Mutating a nanobody against a Clostridiaceae Stage 0 sporulation protein A homolog

The target was the Stage 0 sporulation protein A homolog from Clostridiaceae bacterium.

Target sequence: MRYVVVDDEPKIRQGLAAFLTNRKDCEEVASFGTASAAYEYLSNQPVDVLLTDIRMPGLSGLELIERLRTNYPDLDIIIISGYGEFGYAQKALELGVRQYLTKPTDLIKLTRVLDDLASEHMESPLPEDLMIRNVISFMEHNLDRDIRLSHLADIGFVTPNYLCRRFKELTNSSPMEYLTRLRLEKAKNLLQDPSYSVEVIAQKAGYNSRRSFSRAFNREYGLSPQDFRNKNNQE

Starting nanobody, numbered sequentially along the chain: QVQLVESGGALVQPGGSLRLSCAASGFTVETNAMRWYRQAPGKEREWVAGMLSLVGITSYEDSVKGRFTISRDDARNTVYLQMNSLKPEDTAVYYCNVYRGREYWGQGTQVTVSS

A model of the two together, with the target as the first chain:
Amino acid sequence: MRYVVVDDEPKIRQGLAAFLTNRKDCEEVASFGTASAAYEYLSNQPVDVLLTDIRMPGLSGLELIERLRTNYPDLDIIIISGYGEFGYAQKALELGVRQYLTKPTDLIKLTRVLDDLASEHMESPLPEDLMIRNVISFMEHNLDRDIRLSHLADIGFVTPNYLCRRFKELTNSSPMEYLTRLRLEKAKNLLQDPSYSVEVIAQKAGYNSRRSFSRAFNREYGLSPQDFRNKNNQE
Amino acid sequence: QVQLVESGGALVQPGGSLRLSCAASGFTVETNAMRWYRQAPGKEREWVAGMLSLVGITSYEDSVKGRFTISRDDARNTVYLQMNSLKPEDTAVYYCNVYRGREYWGQGTQVTVSS
Repeated sequence: MRYVVVDDEPKIRQGLAAFLTNRKDCEEVASFGTASAAYEYLSNQPVDVLLTDIRMPGLSGLELIERLRTNYPDLDIIIISGYGEFGYAQKALELGVRQYLTKPTDLIKLTRVLDDLASEHMESPLPEDLMIRNVISFMEHNLDRDIRLSHLADIGFVTPNYLCRRFKELTNSSPMEYLTRLRLEKAKNLLQDPSYSVEVIAQKAGYNSRRSFSRAFNREYGLSPQDFRNKNNQE
Repeated sequence: QVQLVESGGALVQPGGSLRLSCAASGFTVETNAMRWYRQAPGKEREWVAGMLSLVGITSYEDSVKGRFTISRDDARNTVYLQMNSLKPEDTAVYYCNVYRGREYWGQGTQVTVSS
């Protein structure tokens, strides 16, 4: 796994970096004294796990996380913070952090969290390639939006041609074919809830019209969205 | 793989109590941030309570503070939501949630508070 550590205190930053470097799963550790430097790095490099403090000069750790979540909704984030900062716990939970640990850092607890993360990566049905996982994560959180191949390539830090080749190698699909399947799977699940109209489902699955949705759904599943719903309601 | 199963939803009178359960599999609740959400008819899903398990930090939405308590049982790998002094506005489907690189949701359990 690739780690980033952000803490303005050099001894804490260096201690965490050394601890992470000694892990069997460690491929790379980068450390930064400011959230701004970390944000620039994270905007140009794929990362598996971010360990960040909250209170730092300039940009706070929570502001760093907020900015990252737009493009990296599934980035695993661990907050390491002073005891008296528990008032940030609600915001941390809203931002989807993996865990909140107090200073001084309990390395036994940190080890348990990181071992759980490493086990998840080994057991995931998703591709092992971090770039491809980041692209899939972005798709899954933005299905209802207009998604272009060029933006997916930007998320992956690659050219569109490289993304298509690599995506095909790991998923047996082009990025846009994979996106279409994700959208139709979401629509299939939403059709099980009768409170959603087919038109609302089409919009939530990122289709501009019910007609284009119905054609794509029929091509993938062999029946119309309404027929699929009717068949399931008889069960 | 990761699975969350909520249970314990029921019809109760105003002022009553319920305990919801979220049985987890494929991960341990101890090492993960666990959350409860609810969705009332015609409304968006809203956060209710959360737990950052390793440090025992809990947080609650303002309208449920003092009435609802989130807890866990590590031996059963289960998270609970104890709901006391229930009000009609607490009527919703309640969902358990975990963030393990992505969001995972349970199927939900219906809580109805009416006389």

Every structure and outcome here was predicted by computer, with nothing measured in a lab.

Round 1 made V55L in the binder's CDR2, and the predicted outcome for engagement of the target was a loss. Neither version could be placed reliably on the target, so no contacts explained the result. The starting design remained the incumbent.

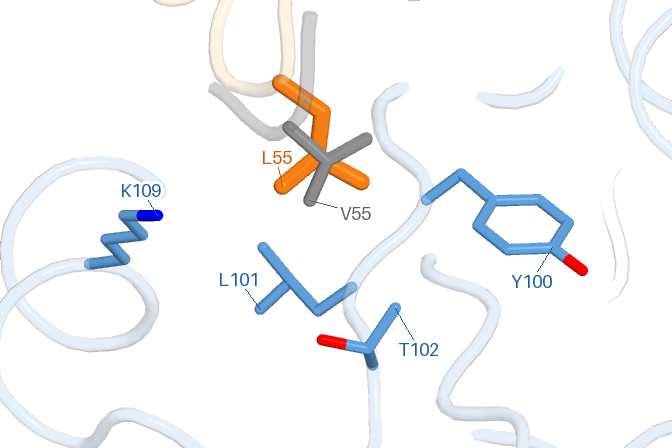
V55L near target Y100, L101, T102 and K109, with the old side chain in gray, the new one in orange and target residues in blue. Here and below, any dashes link polar atoms that lie close in one sampled model; the text counts only contacts that most of the models share.

Round 2 paired L52F with S59A in CDR2, which greatly stabilized the modelled complex. A well-defined pose emerged, with binder F52 against target A89, A92, L93, V97, Q99 and Y100, and binder A59 against target A89 and Q90. An aromatic ring plausibly suited this largely hydrophobic patch between helix and strand, though the round did not separate the two mutations. Both were carried forward.

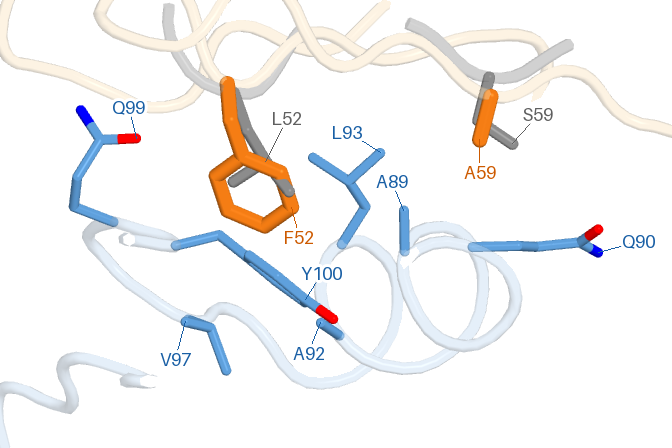
L52F and S59A with target A89, Q90, A92, L93, V97, Q99 and Y100.

When round 3 introduced F52I, the prediction was much looser binding. The binder no longer had a reliable pose. Isoleucine is hydrophobic too, so the patch seemed to need the size or flat shape of the ring as well. The incumbent kept F52.

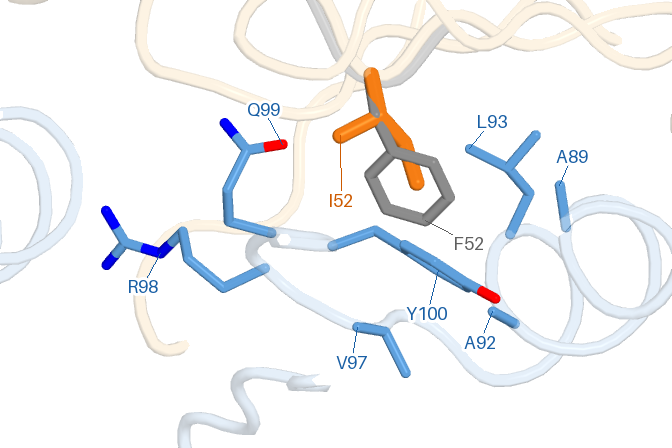
F52I laid onto the earlier design's pose, beside target A89, L93, V97 and Y100.

The round 4 mutant, with T31D in CDR1 and L54T in CDR2, was expected to bind less avidly than the incumbent. Binder D31 formed a salt bridge with target R112 but lacked threonine's hydrogen bond to target D116. Binder L54 had rested against target K109, whereas T54 hydrogen-bonded to target Q99, Y100 and K109. The new polar contacts may not have repaid the cost of shedding water and giving up a leucine. Both mutations were dropped.

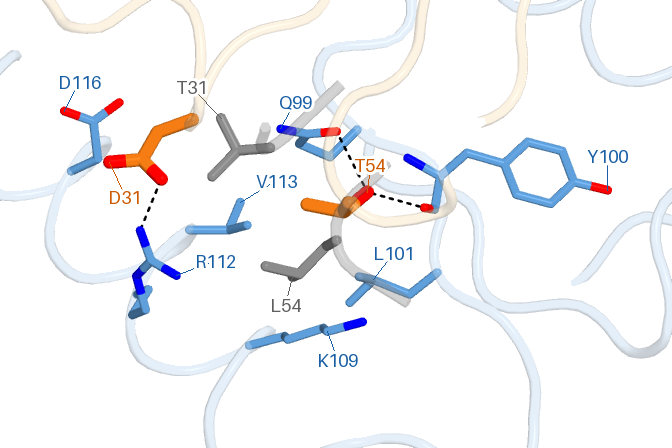
T31D and L54T with target Q99, Y100, K109, R112 and D116.

In round 5, the predicted outcome of Y99R in CDR3 was an improvement in engagement. Like the tyrosine, binder R99 hydrogen-bonded to the backbone of target P73, and it added a salt bridge to target D74 and a hydrogen bond to the backbone of target G96. These bonds to the target's loops apparently outweighed the nearby positive charge of target R69 and a lost backbone hydrogen bond to target R98. R99 joined the incumbent.

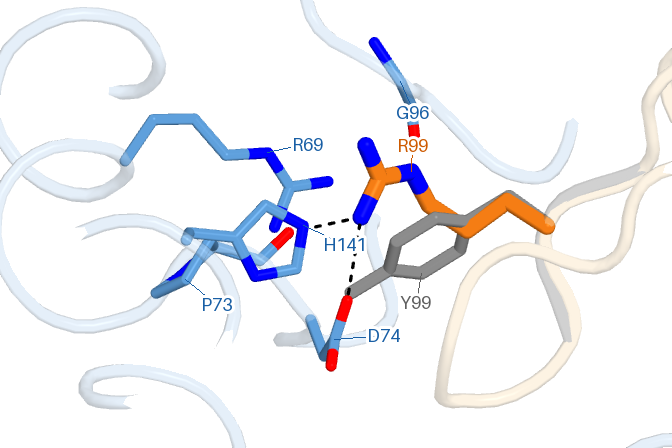
Y99R with target R69, P73, D74 and G96, the old binder laid onto the new pose.

Round 6 combined T31Y and F52L, which destabilized the computed complex. Binder Y31 kept the backbone hydrogen bond to target Q99 but lost contact with target D116. Binder L52 still met target A89, L93 and Y100, but no longer reached A92, V97 or Q99. The salt bridge from binder E30 to target R112 also disappeared. Either mutation could have been responsible, and neither was kept.

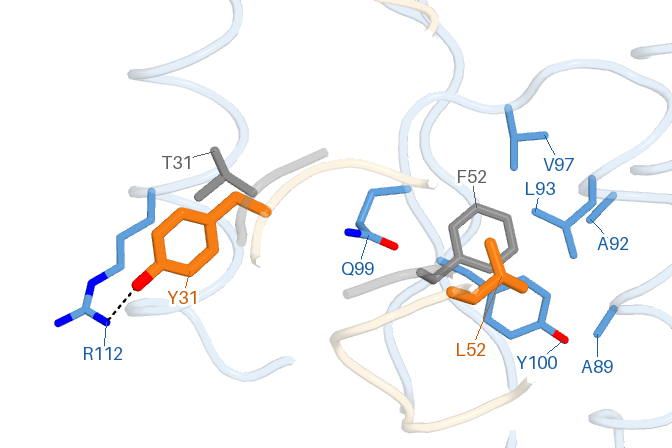
T31Y and F52L with target A89, L93, Q99, Y100 and R112.

With S53D and I57T introduced into CDR2 in round 7, predicted binding became much looser. Binder position 53 only grazed target Q99, as either serine or aspartate. Binder I57 had lain against the rings of target F86 and Y100, while T57 merely brushed target F86 and A89. Lost hydrophobic contact was a likely cost, and an unpaired charge may have added to it. The incumbent stood.

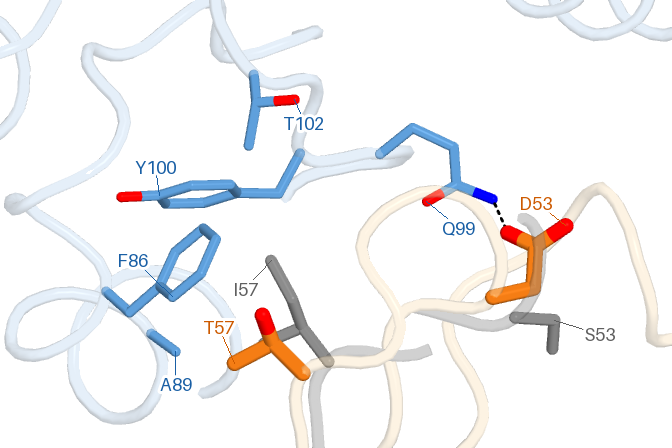
S53D and I57T with target F86, A89, Q99 and Y100.

The round 8 mutant, carrying V55L in CDR2 and G101R in CDR3, was predicted to bind more avidly than the incumbent. Binder G101 had offered only a backbone hydrogen bond to target E120. Arginine kept it, formed a salt bridge with target D76, hydrogen-bonded to target H121 and the S124 backbone, and lay against target L126. Binder L55 retained valine's contact with target L101 and extended to target T102 and K109. Both longer side chains thus reached more surface, and although V55L had done poorly in the starting design, its share here was unknown. Both were carried forward.

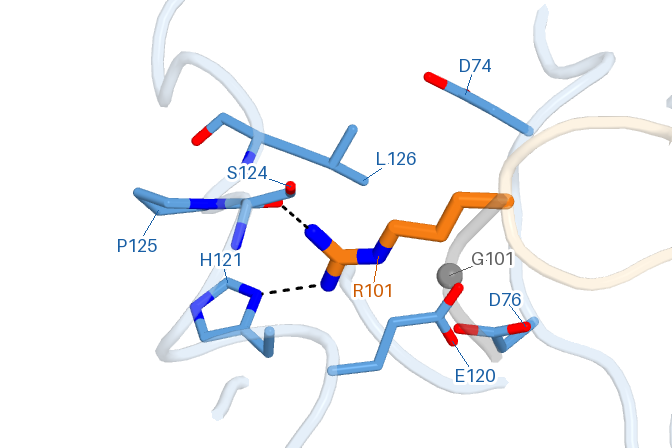
G101R with target D76, E120, H121, S124 and L126.

For R100Y in the binder's CDR3, tried in round 9, the computed outcome was a loss of engagement. The tyrosine still touched target R98 and E120 but could not replace arginine's salt bridges to target D116 and E120. Pairing with these helix acids appeared to matter more than relieving repulsion from target R98. The incumbent retained R100.

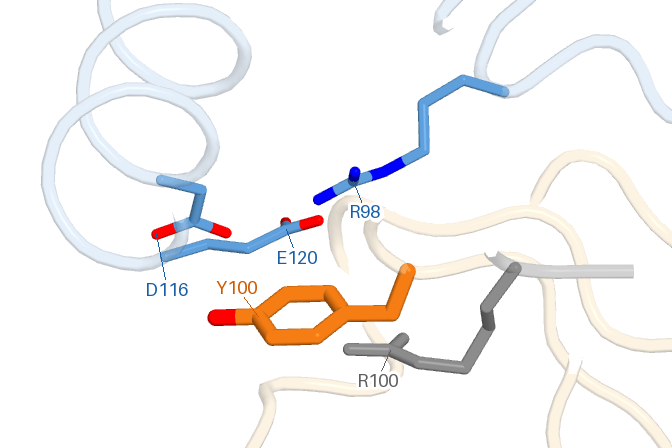
R100Y with target R98, D116 and E120.

Round 10 tested F52L alone, and it destabilized the predicted complex. Leucine held on to target A89, L93, Q99 and Y100 but fell short of A92, V97 and R98. This suggested that a smaller aliphatic side chain filled the patch incompletely, which could also have contributed in round 6. Binder F52 stayed.

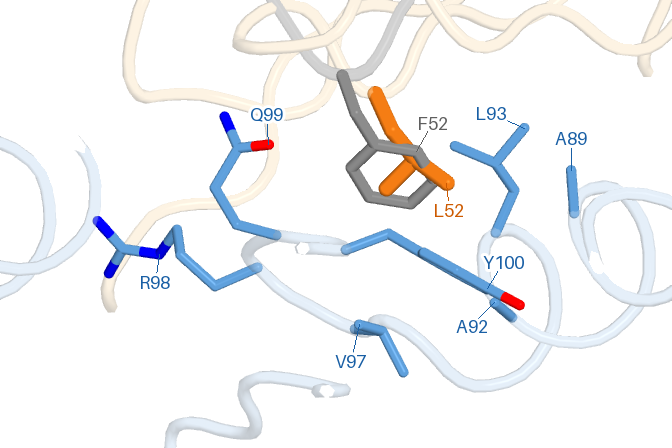
F52L with target A89, A92, L93, V97, R98, Q99 and Y100.

When round 11 introduced T31F in CDR1 and E103D in CDR3, predicted binding held about steady. Binder F31 lost the hydrogen bond to target D116 and the contact with target V113, but still leaned on target R112 and D116 and bonded through its backbone to target Q99. Binder E103 had no lasting target contact, and D103 only skimmed target H141, so little seemed at stake there. Neither mutation was adopted.

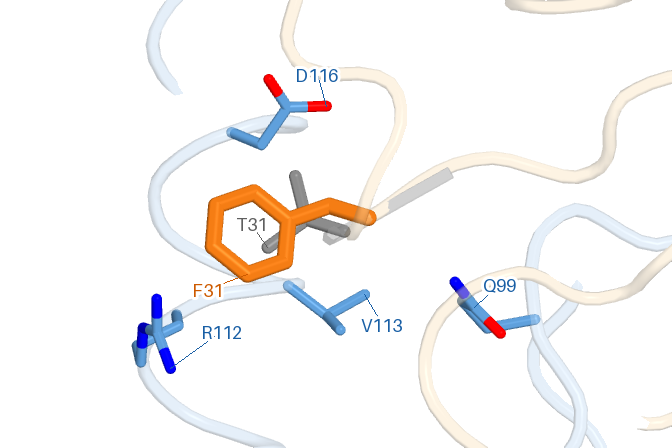
T31F with target Q99, R112, V113 and D116.

The round 12 mutant, with N32D in CDR1 and R100F in CDR3, was expected to bind far less avidly than the incumbent. Binder N32 had hydrogen-bonded to target R98 and D116. Aspartate made a salt bridge with that arginine but brought negative charge close to target E120, while binder F100 gave up the salt bridges to target D116 and E120. Together the mutations probably turned attraction to this acidic patch into repulsion. Both were discarded.

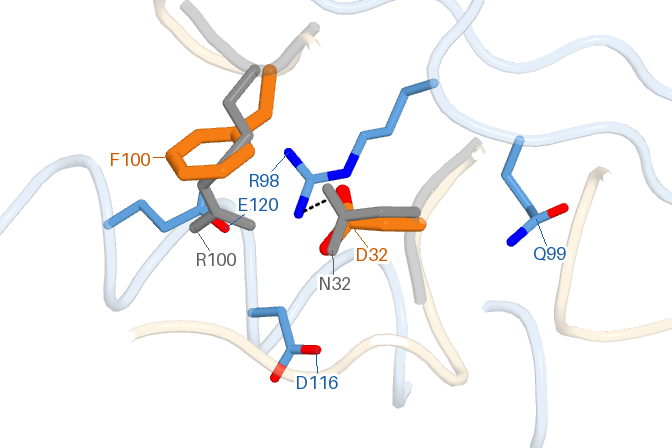
N32D and R100F with target R98, D116 and E120.

Round 13 made F52P, which strongly destabilized the modelled complex. Proline reached only target L93 and Y100, and binder I57 lost its own contact with that tyrosine. Besides leaving much of the patch uncovered, proline may have distorted the CDR2 backbone. The incumbent was unchanged.

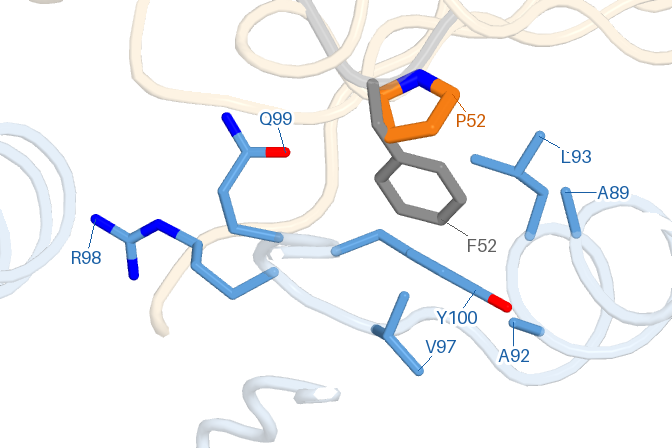
F52P with target A89, A92, L93, V97 and Y100.

With T31F introduced alone in round 14, computed binding stayed about the same. The backbone hydrogen bond to target Q99 persisted, while binder positions 31 and 32 both lost their hydrogen bonds to target D116. Either those bonds contributed little, or the ring's contact with target R112 and D116 made up for them. The incumbent kept T31.

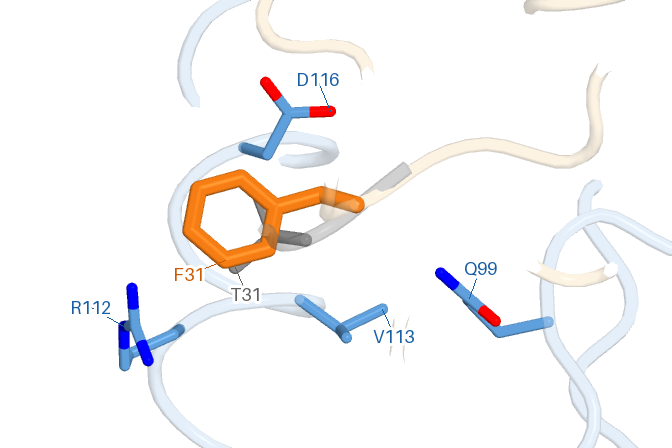
The single mutation T31F with target Q99, R112, V113 and D116.

The best design was the incumbent from round 8, carrying L52F, V55L, S59A, Y99R and G101R. It had a confidently modelled interface and was predicted to engage the target far better than the starting nanobody.

Final sequence: QVQLVESGGALVQPGGSLRLSCAASGFTVETNAMRWYRQAPGKEREWVAGMFSLLGITAYEDSVKGRFTISRDDARNTVYLQMNSLKPEDTAVYYCNVRRRREYWGQGTQVTVSS

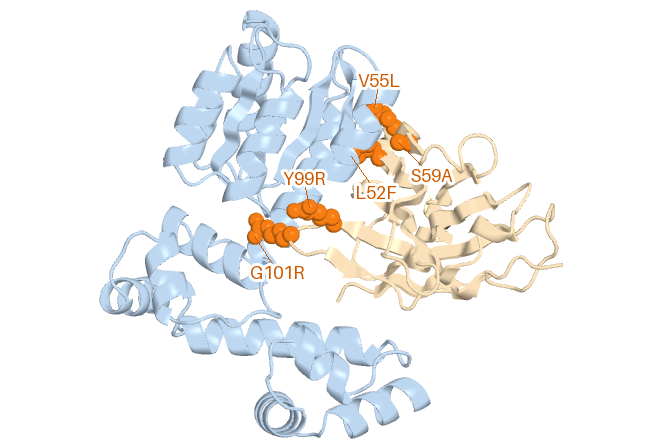
The whole final complex, with the target in pale blue, the binder in pale orange and side chains that differ from the start as orange spheres.

Overall, the predictions favored a hydrophobic CDR2 over the target surface around A89, L93 and Y100. The clearest preference was for phenylalanine at binder position 52, where leucine was worse and isoleucine and proline were far worse. Binder L54, L55, I57 and A59 extended this nonpolar face, though support for them came only from paired mutations.

In CDR3 the predictions favored arginines. Binder R99 bonded to the backbone of target P73, although its salt bridge to target D74 was absent from the final model. Binder R100 paired with target D116 and E120, and binder R101, never tested alone, paired with target D76. In CDR1, position 31 bonded through its backbone and accepted threonine or phenylalanine. The changes to avoid were removing the ring at binder position 52 or the positive charge at 100 and, less certainly, placing polar residues at 54 or 57 or acids at 31, 32 or 53.